Designing a Minibinder Against a META Domain-Containing Protein

The target is a META domain-containing protein from Marinigracilibium pacificum, and the chain shown may be one domain of it.

Target sequence: MKYTWRLNKIHMSEVNDASSFERIPNISFEKDGWFHGNTGCNIFKGKYKSEGNNLVFELLPITKKECPGRGENDLILSLGKTTNYRIENDLLILSNKEGDLLTYTTGK
Starting binder sequence, 71 residues: GETLEEYIVRRIREMLPIANEILEEDGQEKIELDEPISIEILKYSTYNGGKVVIVEARVGDDTLIFIIPLN

The structures and the outcomes below are all computed estimates, not measurements, and only experiments could confirm them.

The site on the target mixes two kinds of surface. One is greasy, with Trp34, Ile43, Phe44, Leu59, Pro61, Ile62 and Leu77. The other is positively charged, with Lys45, Lys64, Lys65 and Lys97 set around and between the greasy residues. In the starting model, the binder's first helix lays Ile18, Ala19 and Ile22 against the greasy part, while its Asp26 forms a salt bridge with target Lys65. The binder's strands cover the rest: Ile54 rests on target Leu77, Glu56 pairs with target Lys64, and the backbones of Ile65 and Ile67 hydrogen-bond with target Ile62 and Leu59. Each round applies its substitutions to the working design, which changes only when a variant is predicted to be better.

Round 1. The substitutions are L23V in the first helix, N48Q in a loop and F66N in the third strand. Together they are predicted to be deleterious, and the working design stays as it was. Before the change, binder Phe66 lies against target Pro61, Asn48 touches target Lys97, and Leu23 only grazes target Thr63. The variant's model is too uncertain to show what replaces these contacts. One likely factor is F66N, which trades an aromatic ring beside a proline for a small polar group, but the three changes are not separated.

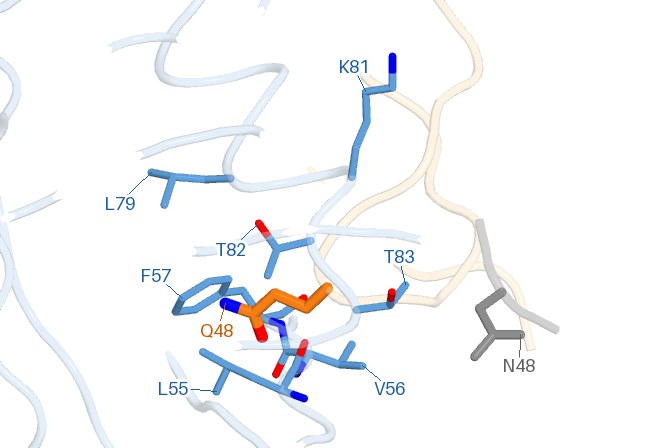
N48Q on the binder, laid onto the earlier design's pose, with the old side chain in gray, the new one in orange and target residues including Lys81 and Thr83 in blue. Here and below, any dashes link polar atoms that lie close in one sampled model; the discussion ignores those that don't recur across predictions.

Round 2. Here R11Y and A19K fall in the first helix and I54Y in the second strand. The variant is a poorer predicted binder, so none of the three is kept. In the working design, binder Arg11 lies along target Leu59, Ala19 sits on target Pro61, and Ile54 covers target Leu77. No dependable placement emerges for the new side chains. Lysine is much larger than alanine and carries a charge, which probably suits the close approach to Pro61 badly, though the other two changes may matter as much.

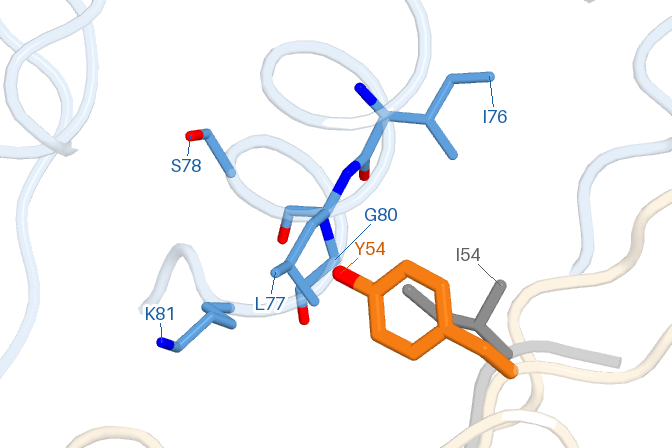
I54Y on the binder, laid onto the earlier design's pose, near target residues Ile76, Leu77 and Lys81.

Round 3. A19P in the first helix is paired with F66M in the third strand. The modelled interface deteriorates, and both positions revert. Binder Ala19 and Phe66 approach the same target residue, Pro61, from different parts of the binder, so this round alters two supports of one contact. The variant's own contacts cannot be read with confidence. Methionine is greasy but not aromatic, so the loss of the ring beside Pro61 may contribute; the pairing leaves its share unknown.

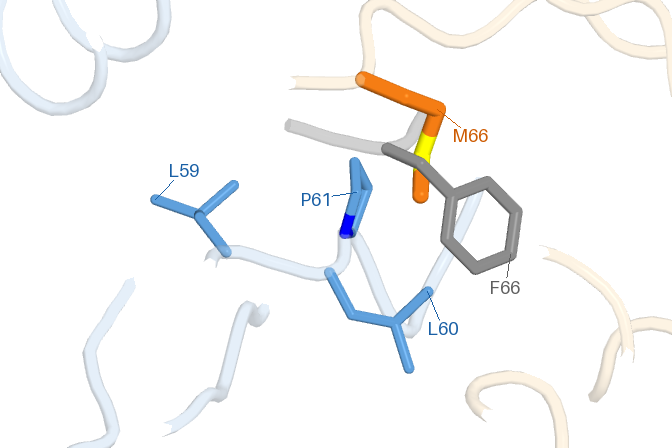
F66M on the binder, near target residues Leu59, Leu60 and Pro61.

Round 4. The substitutions are E32P in a loop and T63E in the third strand. This pair is predicted to be beneficial, and both changes enter the working design. Residue 32 has no steady contact with the target before or after. At position 63, the binder's threonine merely rests on target Lys64, whereas glutamate forms a salt bridge with it. Binder Glu56 now also packs against Lys64, and the backbone of Ile67 gains a hydrogen bond with target Leu60. The likeliest reason for the gain is the added negative charge facing a lysine, although E32P was not tested apart from it.

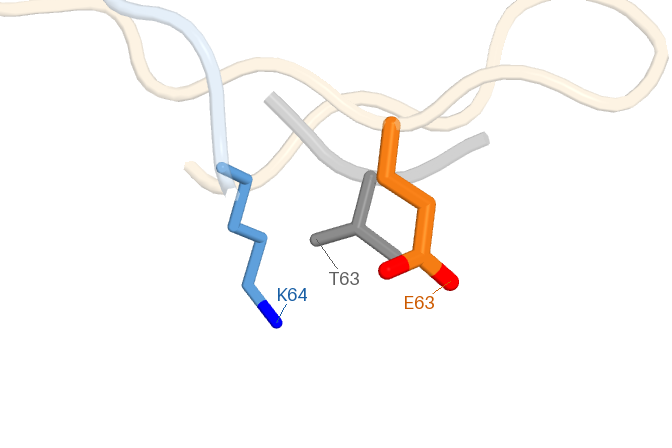
T63E on the binder, near target residue Lys64.

Round 5. Two neighbors in the third strand change, E63L and L64T. The pair is predicted to be strongly deleterious, and the working design keeps Glu63 and Leu64. Glu63 holds the salt bridge with target Lys64, while Leu64 packs on target Thr63. With both replaced, the model gives no trustworthy view of either new side chain. Leucine cannot offer Lys64 a negative charge, which is a plausible part of the loss, but L64T also removes greasy surface.

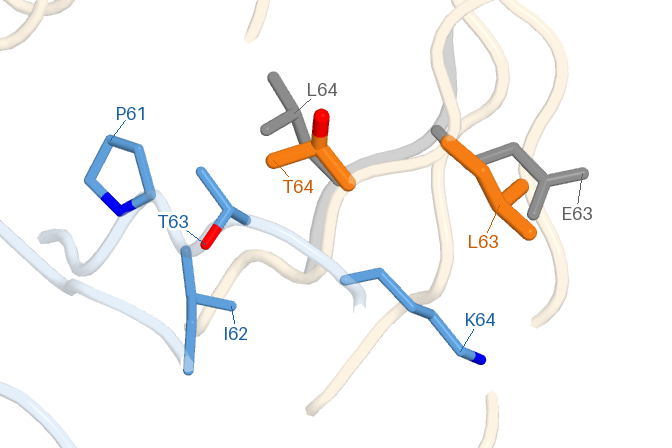
E63L and L64T on the binder, near target residues Pro61, Ile62, Thr63 and Lys64.

Round 6. The changes are I22Y in the first helix, S45D in the first strand and V52Q in the second. The variant is expected to be a much weaker binder, and it is set aside. Binder Ile22 is deeply engaged in the working design, touching target Ile43, Phe44, Lys45, Pro61, Ile62 and Thr63. Val52 sits on target Gly80, and Ser45 makes only slight contact with target Leu77 and Lys81. The new contacts are unresolved. Tyrosine is bulkier and more polar than isoleucine, so it may fit poorly among so many neighbors, though the other two changes could share the blame.

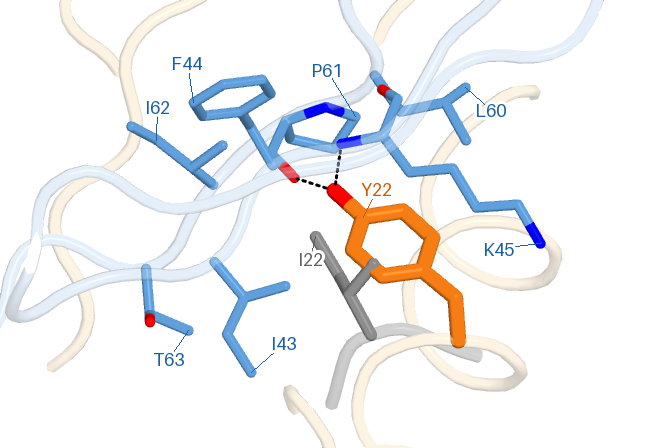
I22Y on the binder, near target residues Ile43, Phe44, Pro61 and Ile62.

Round 7. E63W and F66I both fall in the third strand. They are together predicted to destabilize the complex by a wide margin, and neither is adopted. The first replaces the glutamate that pairs with target Lys64; the second replaces the phenylalanine that lies on target Pro61. The model does not settle on a position for either newcomer. Tryptophan is large and uncharged, so the lost attraction to Lys64 is a reasonable suspect, while the effect of F66I cannot be told apart from it.

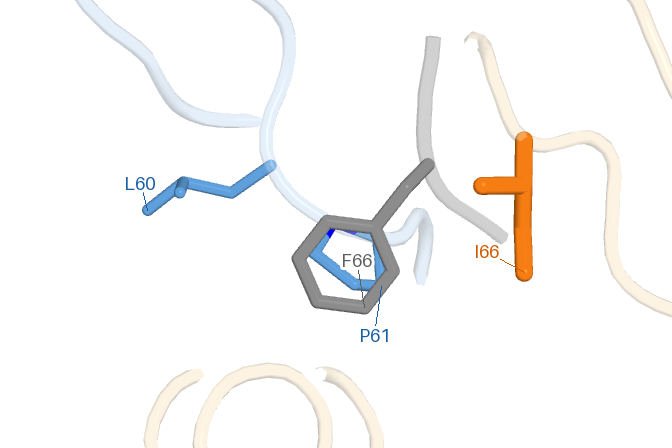
F66I on the binder, near target residues Leu60 and Pro61.

Round 8. L23Y and D26P sit close together in the first helix. The outcome is predicted to be strongly deleterious, and the working design is unchanged. Leu23 has only a marginal contact with target Thr63, but Asp26 both packs against target Lys65 and forms a salt bridge with it. Neither replacement has a contact that can be trusted in the model. Proline has no charge to offer Lys65, which may explain part of the drop; how much L23Y adds is unknown.

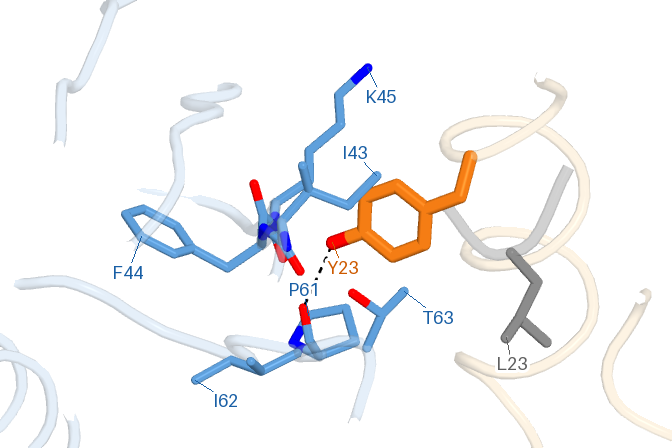
L23Y on the binder, near target residues Phe44, Lys45, Pro61 and Thr63.

Round 9. I18Q in the first helix is combined with I65V in the third strand. The modelled interface deteriorates badly, so both isoleucines stay. Binder Ile18 touches target Trp34 and Lys45. Ile65 packs on target Ile62 and Lys64, and its backbone hydrogen-bonds with Ile62. The variant's arrangement is too uncertain to compare. Glutamine is polar where isoleucine met the face of a greasy tryptophan, a probable handicap, but the smaller valine at position 65 is not excluded as a cause.

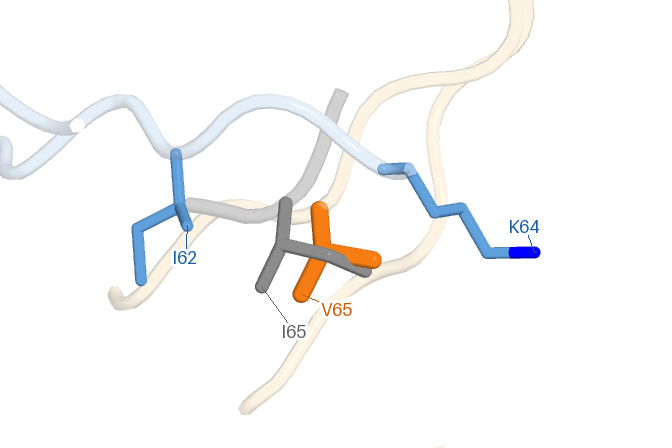
I65V on the binder, laid onto the earlier design's pose, near target residues Ile62 and Lys64.

Round 10. The substitutions are Y47F in the first strand, with L64V and P69A in the third. They are predicted to be neutral overall, and the working design is retained. Binder Phe47 still touches target Lys81 and Asn96 but leaves Thr83. Val64 gives up its packing on Thr63 for faint contact with target Pro61 and Ile62, and Ala69 no longer packs on target Glu58. A few helix contacts, including that of Arg11 with target Leu59, also disappear. The replacements are all uncharged and modest in size, which may be why so little changes in the prediction.

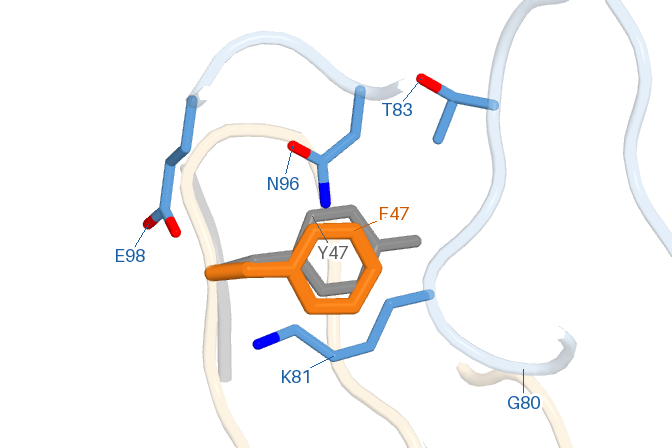
Y47F on the binder, near target residues Lys81, Thr83 and Asn96.

Round 11. Two loop residues change, E29P and G49E. The variant is a better predicted binder, and both substitutions are carried forward. Residue 29 has no steady target contact in either form. Gly49 barely meets target Lys97, while Glu49 forms a salt bridge with it. The whole pose also shifts: binder Arg11 now pairs with target Glu58, and Met15 moves from target Leu59 to Glu58 and Leu60. The new opposite charges at Lys97 offer a sensible partial reason, but the shift and E29P prevent a clean assignment.

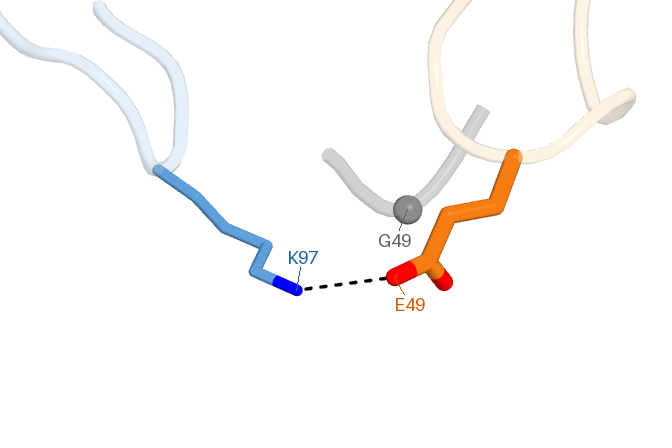
G49E on the binder, near target residue Lys97.

Round 12. Y47F returns, this time with I67R in the third strand. The pair is predicted to be strongly deleterious, and the working design keeps both original residues. Tyr47 now packs on target Leu77 and Lys81. Ile67 is more embedded, resting on target Leu59, Ile76, Leu79 and Gly80 while its backbone hydrogen-bonds with Leu59. No firm contacts can be assigned to the variant. Arginine would put a charge among greasy neighbors, the more likely source of trouble given that Y47F was part of a neutral set in round 10.

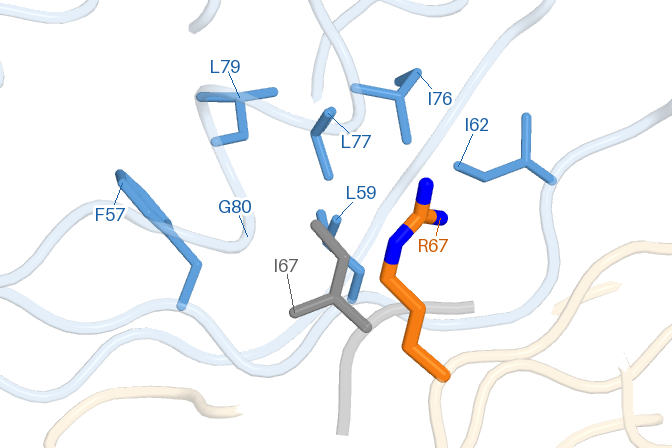
I67R on the binder, near target residues Leu59, Ile76, Leu79 and Gly80.

Round 13. R11H in the first helix joins I67V in the third strand. This variant is expected to be a far weaker binder, and it goes no further. The working design has a salt bridge between binder Arg11 and target Glu58, and the same greasy contacts around Ile67 as before. The model leaves the replacements unresolved. Valine stays greasy but is smaller than isoleucine, so it may fill the space less well; the loss of Arg11 could equally be involved.

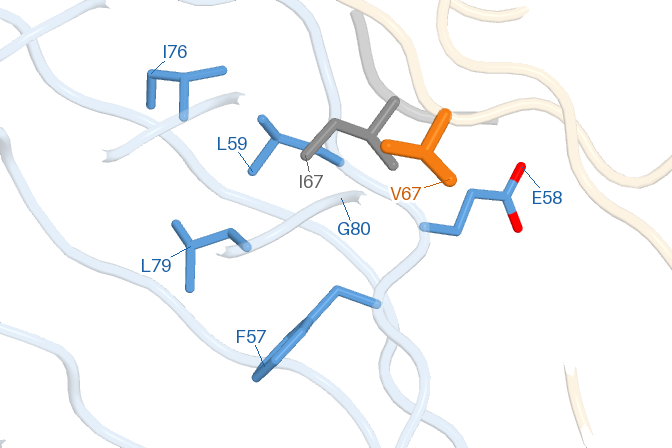
I67V on the binder, near target residues Leu59, Ile76, Leu79 and Gly80.

Round 14. The substitutions are E21D in the first helix, G60N in a loop and D62H in the third strand. Together they are predicted to be strongly beneficial, and all three join the working design. Glu21 had no steady target contact, whereas Asp21 forms a salt bridge with target Lys45. Asn60, like the glycine before it, has none. His62 actually gives up the salt bridge that Asp62 made with target Lys64. Elsewhere, binder Met15 returns to target Leu59 and Ile18 gains contact with Leu59 and Lys45, while the Arg11 pairing with Glu58 is lost. The new charge pair at Lys45 may help, but the contacts do not fully explain so large a gain.

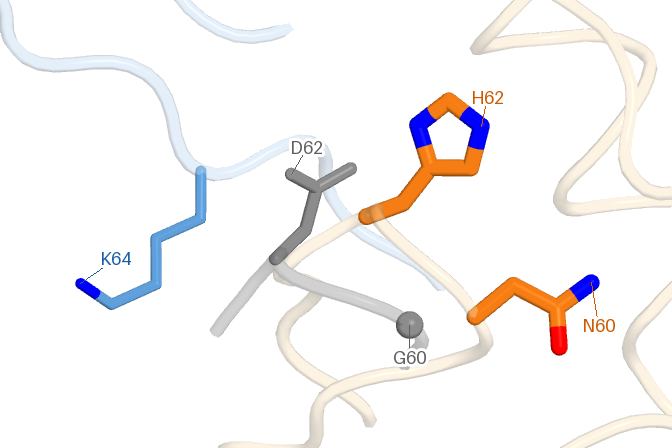
G60N and D62H on the binder, near target residue Lys64.

Round 15. L23A in the first helix is tested with I65W and I67G in the third strand. The result is predicted to be strongly deleterious, and the working design stands. Trp65 keeps its neighbor's backbone hydrogen bond with target Ile62 and even adds contacts with target Glu72 and Asn73. Gly67, by contrast, loses the packing on target Leu60, Ile62, Leu79 and Gly80 and barely reaches Leu59. The salt bridge between Asp21 and Lys45 vanishes too. Glycine has no side chain with which to cover a greasy surface, which probably outweighs what tryptophan gains.

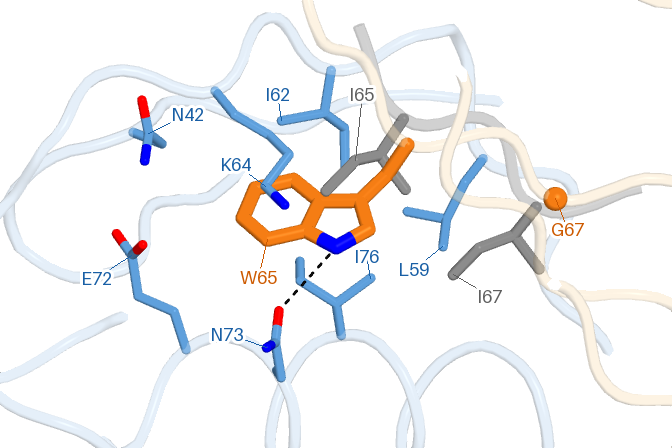
I65W and I67G on the binder, near target residues Leu59, Ile62, Glu72, Asn73 and Ile76.

Round 16. Three first-helix residues change: R11K, I22E and L23I. The modelled interface deteriorates sharply, and none is kept. Glu22 still packs on target Phe44 and Lys45 and hydrogen-bonds to the backbone of Lys45, but it abandons Ile43, Pro61, Ile62 and Thr63. Ile23 grazes Thr63 much as leucine did, and Lys11 has no steady contact. Although binder Glu49 pairs with target Lys97 here, Asp21 loses Lys45. A charged side chain is a poor match for the greasy surroundings of position 22, the likeliest cause among the three.

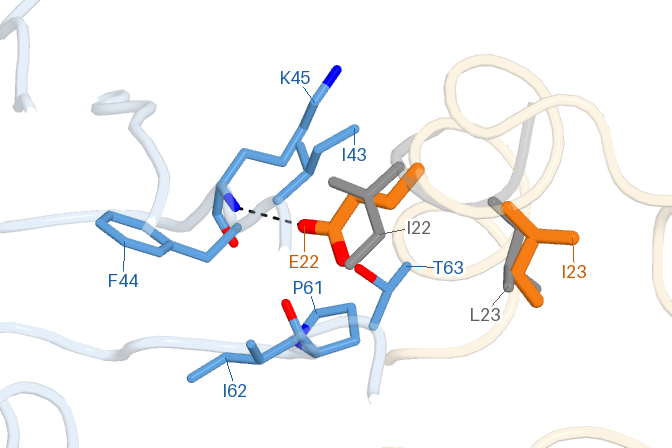
I22E and L23I on the binder, near target residues Ile43, Phe44, Lys45, Pro61 and Ile62.

Round 17. A19L in the first helix is paired with L64K in the third strand. The pair is predicted to destabilize the complex strongly, and the working design is left alone. Both new side chains keep their old partners, Leu19 on target Pro61 and Lys64 of the binder on target Thr63. The losses lie nearby: binder Ile18 leaves target Leu59, Asp26 leaves Ile43, and Glu63 no longer packs on the target's own Lys64. Bringing a second positive charge close to that lysine may be unfavorable, yet the contacts alone do not account for the size of the drop.

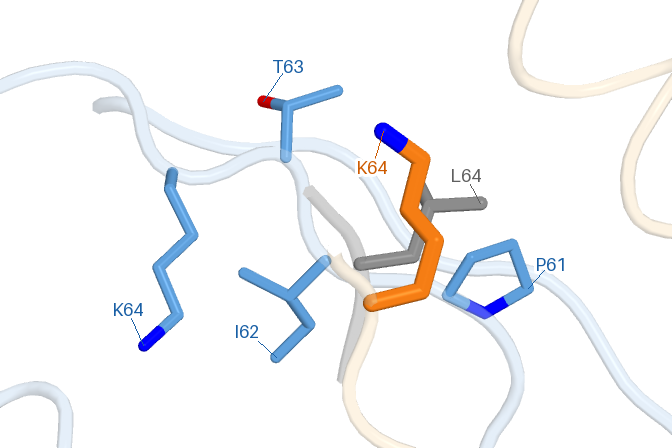
L64K on the binder, near target residues Pro61, Ile62, Thr63 and Lys64.

The best predicted design is therefore the one formed in round 14. It carries E32P, T63E, E29P, G49E, E21D, G60N and D62H, and it is predicted to be far better than the start.

Final binder sequence: GETLEEYIVRRIREMLPIANDILEEDGQPKIPLDEPISIEILKYSTYNEGKVVIVEARVNDHELIFIIPLN

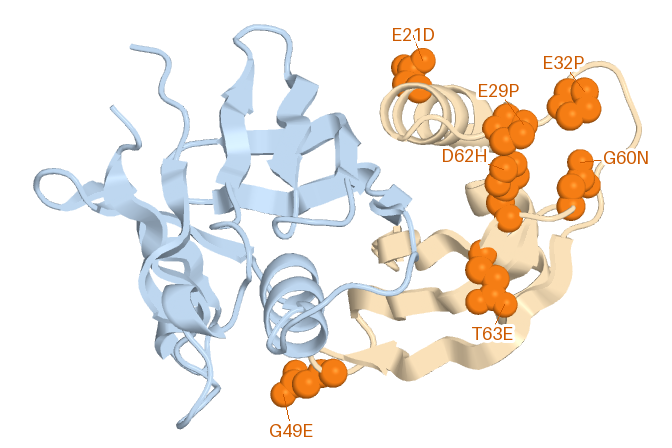
The whole final complex, with the target in pale blue, the binder in pale orange and the side chains that differ from the start as orange spheres.

What this target wants from a binder

The predictions favor a greasy core framed by negative charge. In the first helix, Ile18 and Ile22 cover the target's Trp34, Ile43, Phe44 and Pro61. Tyrosine and glutamate at 22, and glutamine at 18, all appear in strongly losing sets, so a compact greasy side chain looks safest. Ala19 meets Pro61 at close range, and each larger replacement tried there came with a loss.

In the third strand, Ile65 and Ile67 combine greasy packing with backbone hydrogen bonds. Arginine, valine and glycine at 67 all accompany large losses, as do valine and tryptophan at 65. Phe66 seems to serve best as an aromatic partner for Pro61. Leu64 is more tolerant: valine belonged to a neutral set, but threonine and lysine to poor ones.

The target's lysines call for acidic partners: Glu56 and Glu63 for Lys64, Asp26 for Lys65 and Asp21 for Lys45. Acid is not needed everywhere, however, since the design improved even as Asp62 gave way to histidine. Glu49 is less certain, because its pairing with Lys97 is absent from the final model.

What to avoid, on this evidence, is charge or extra polarity in the greasy core, bulk at position 19, and the loss of acids that face lysines. Nearly every change was tested in company, so these are leanings drawn from predictions, not settled rules for single residues.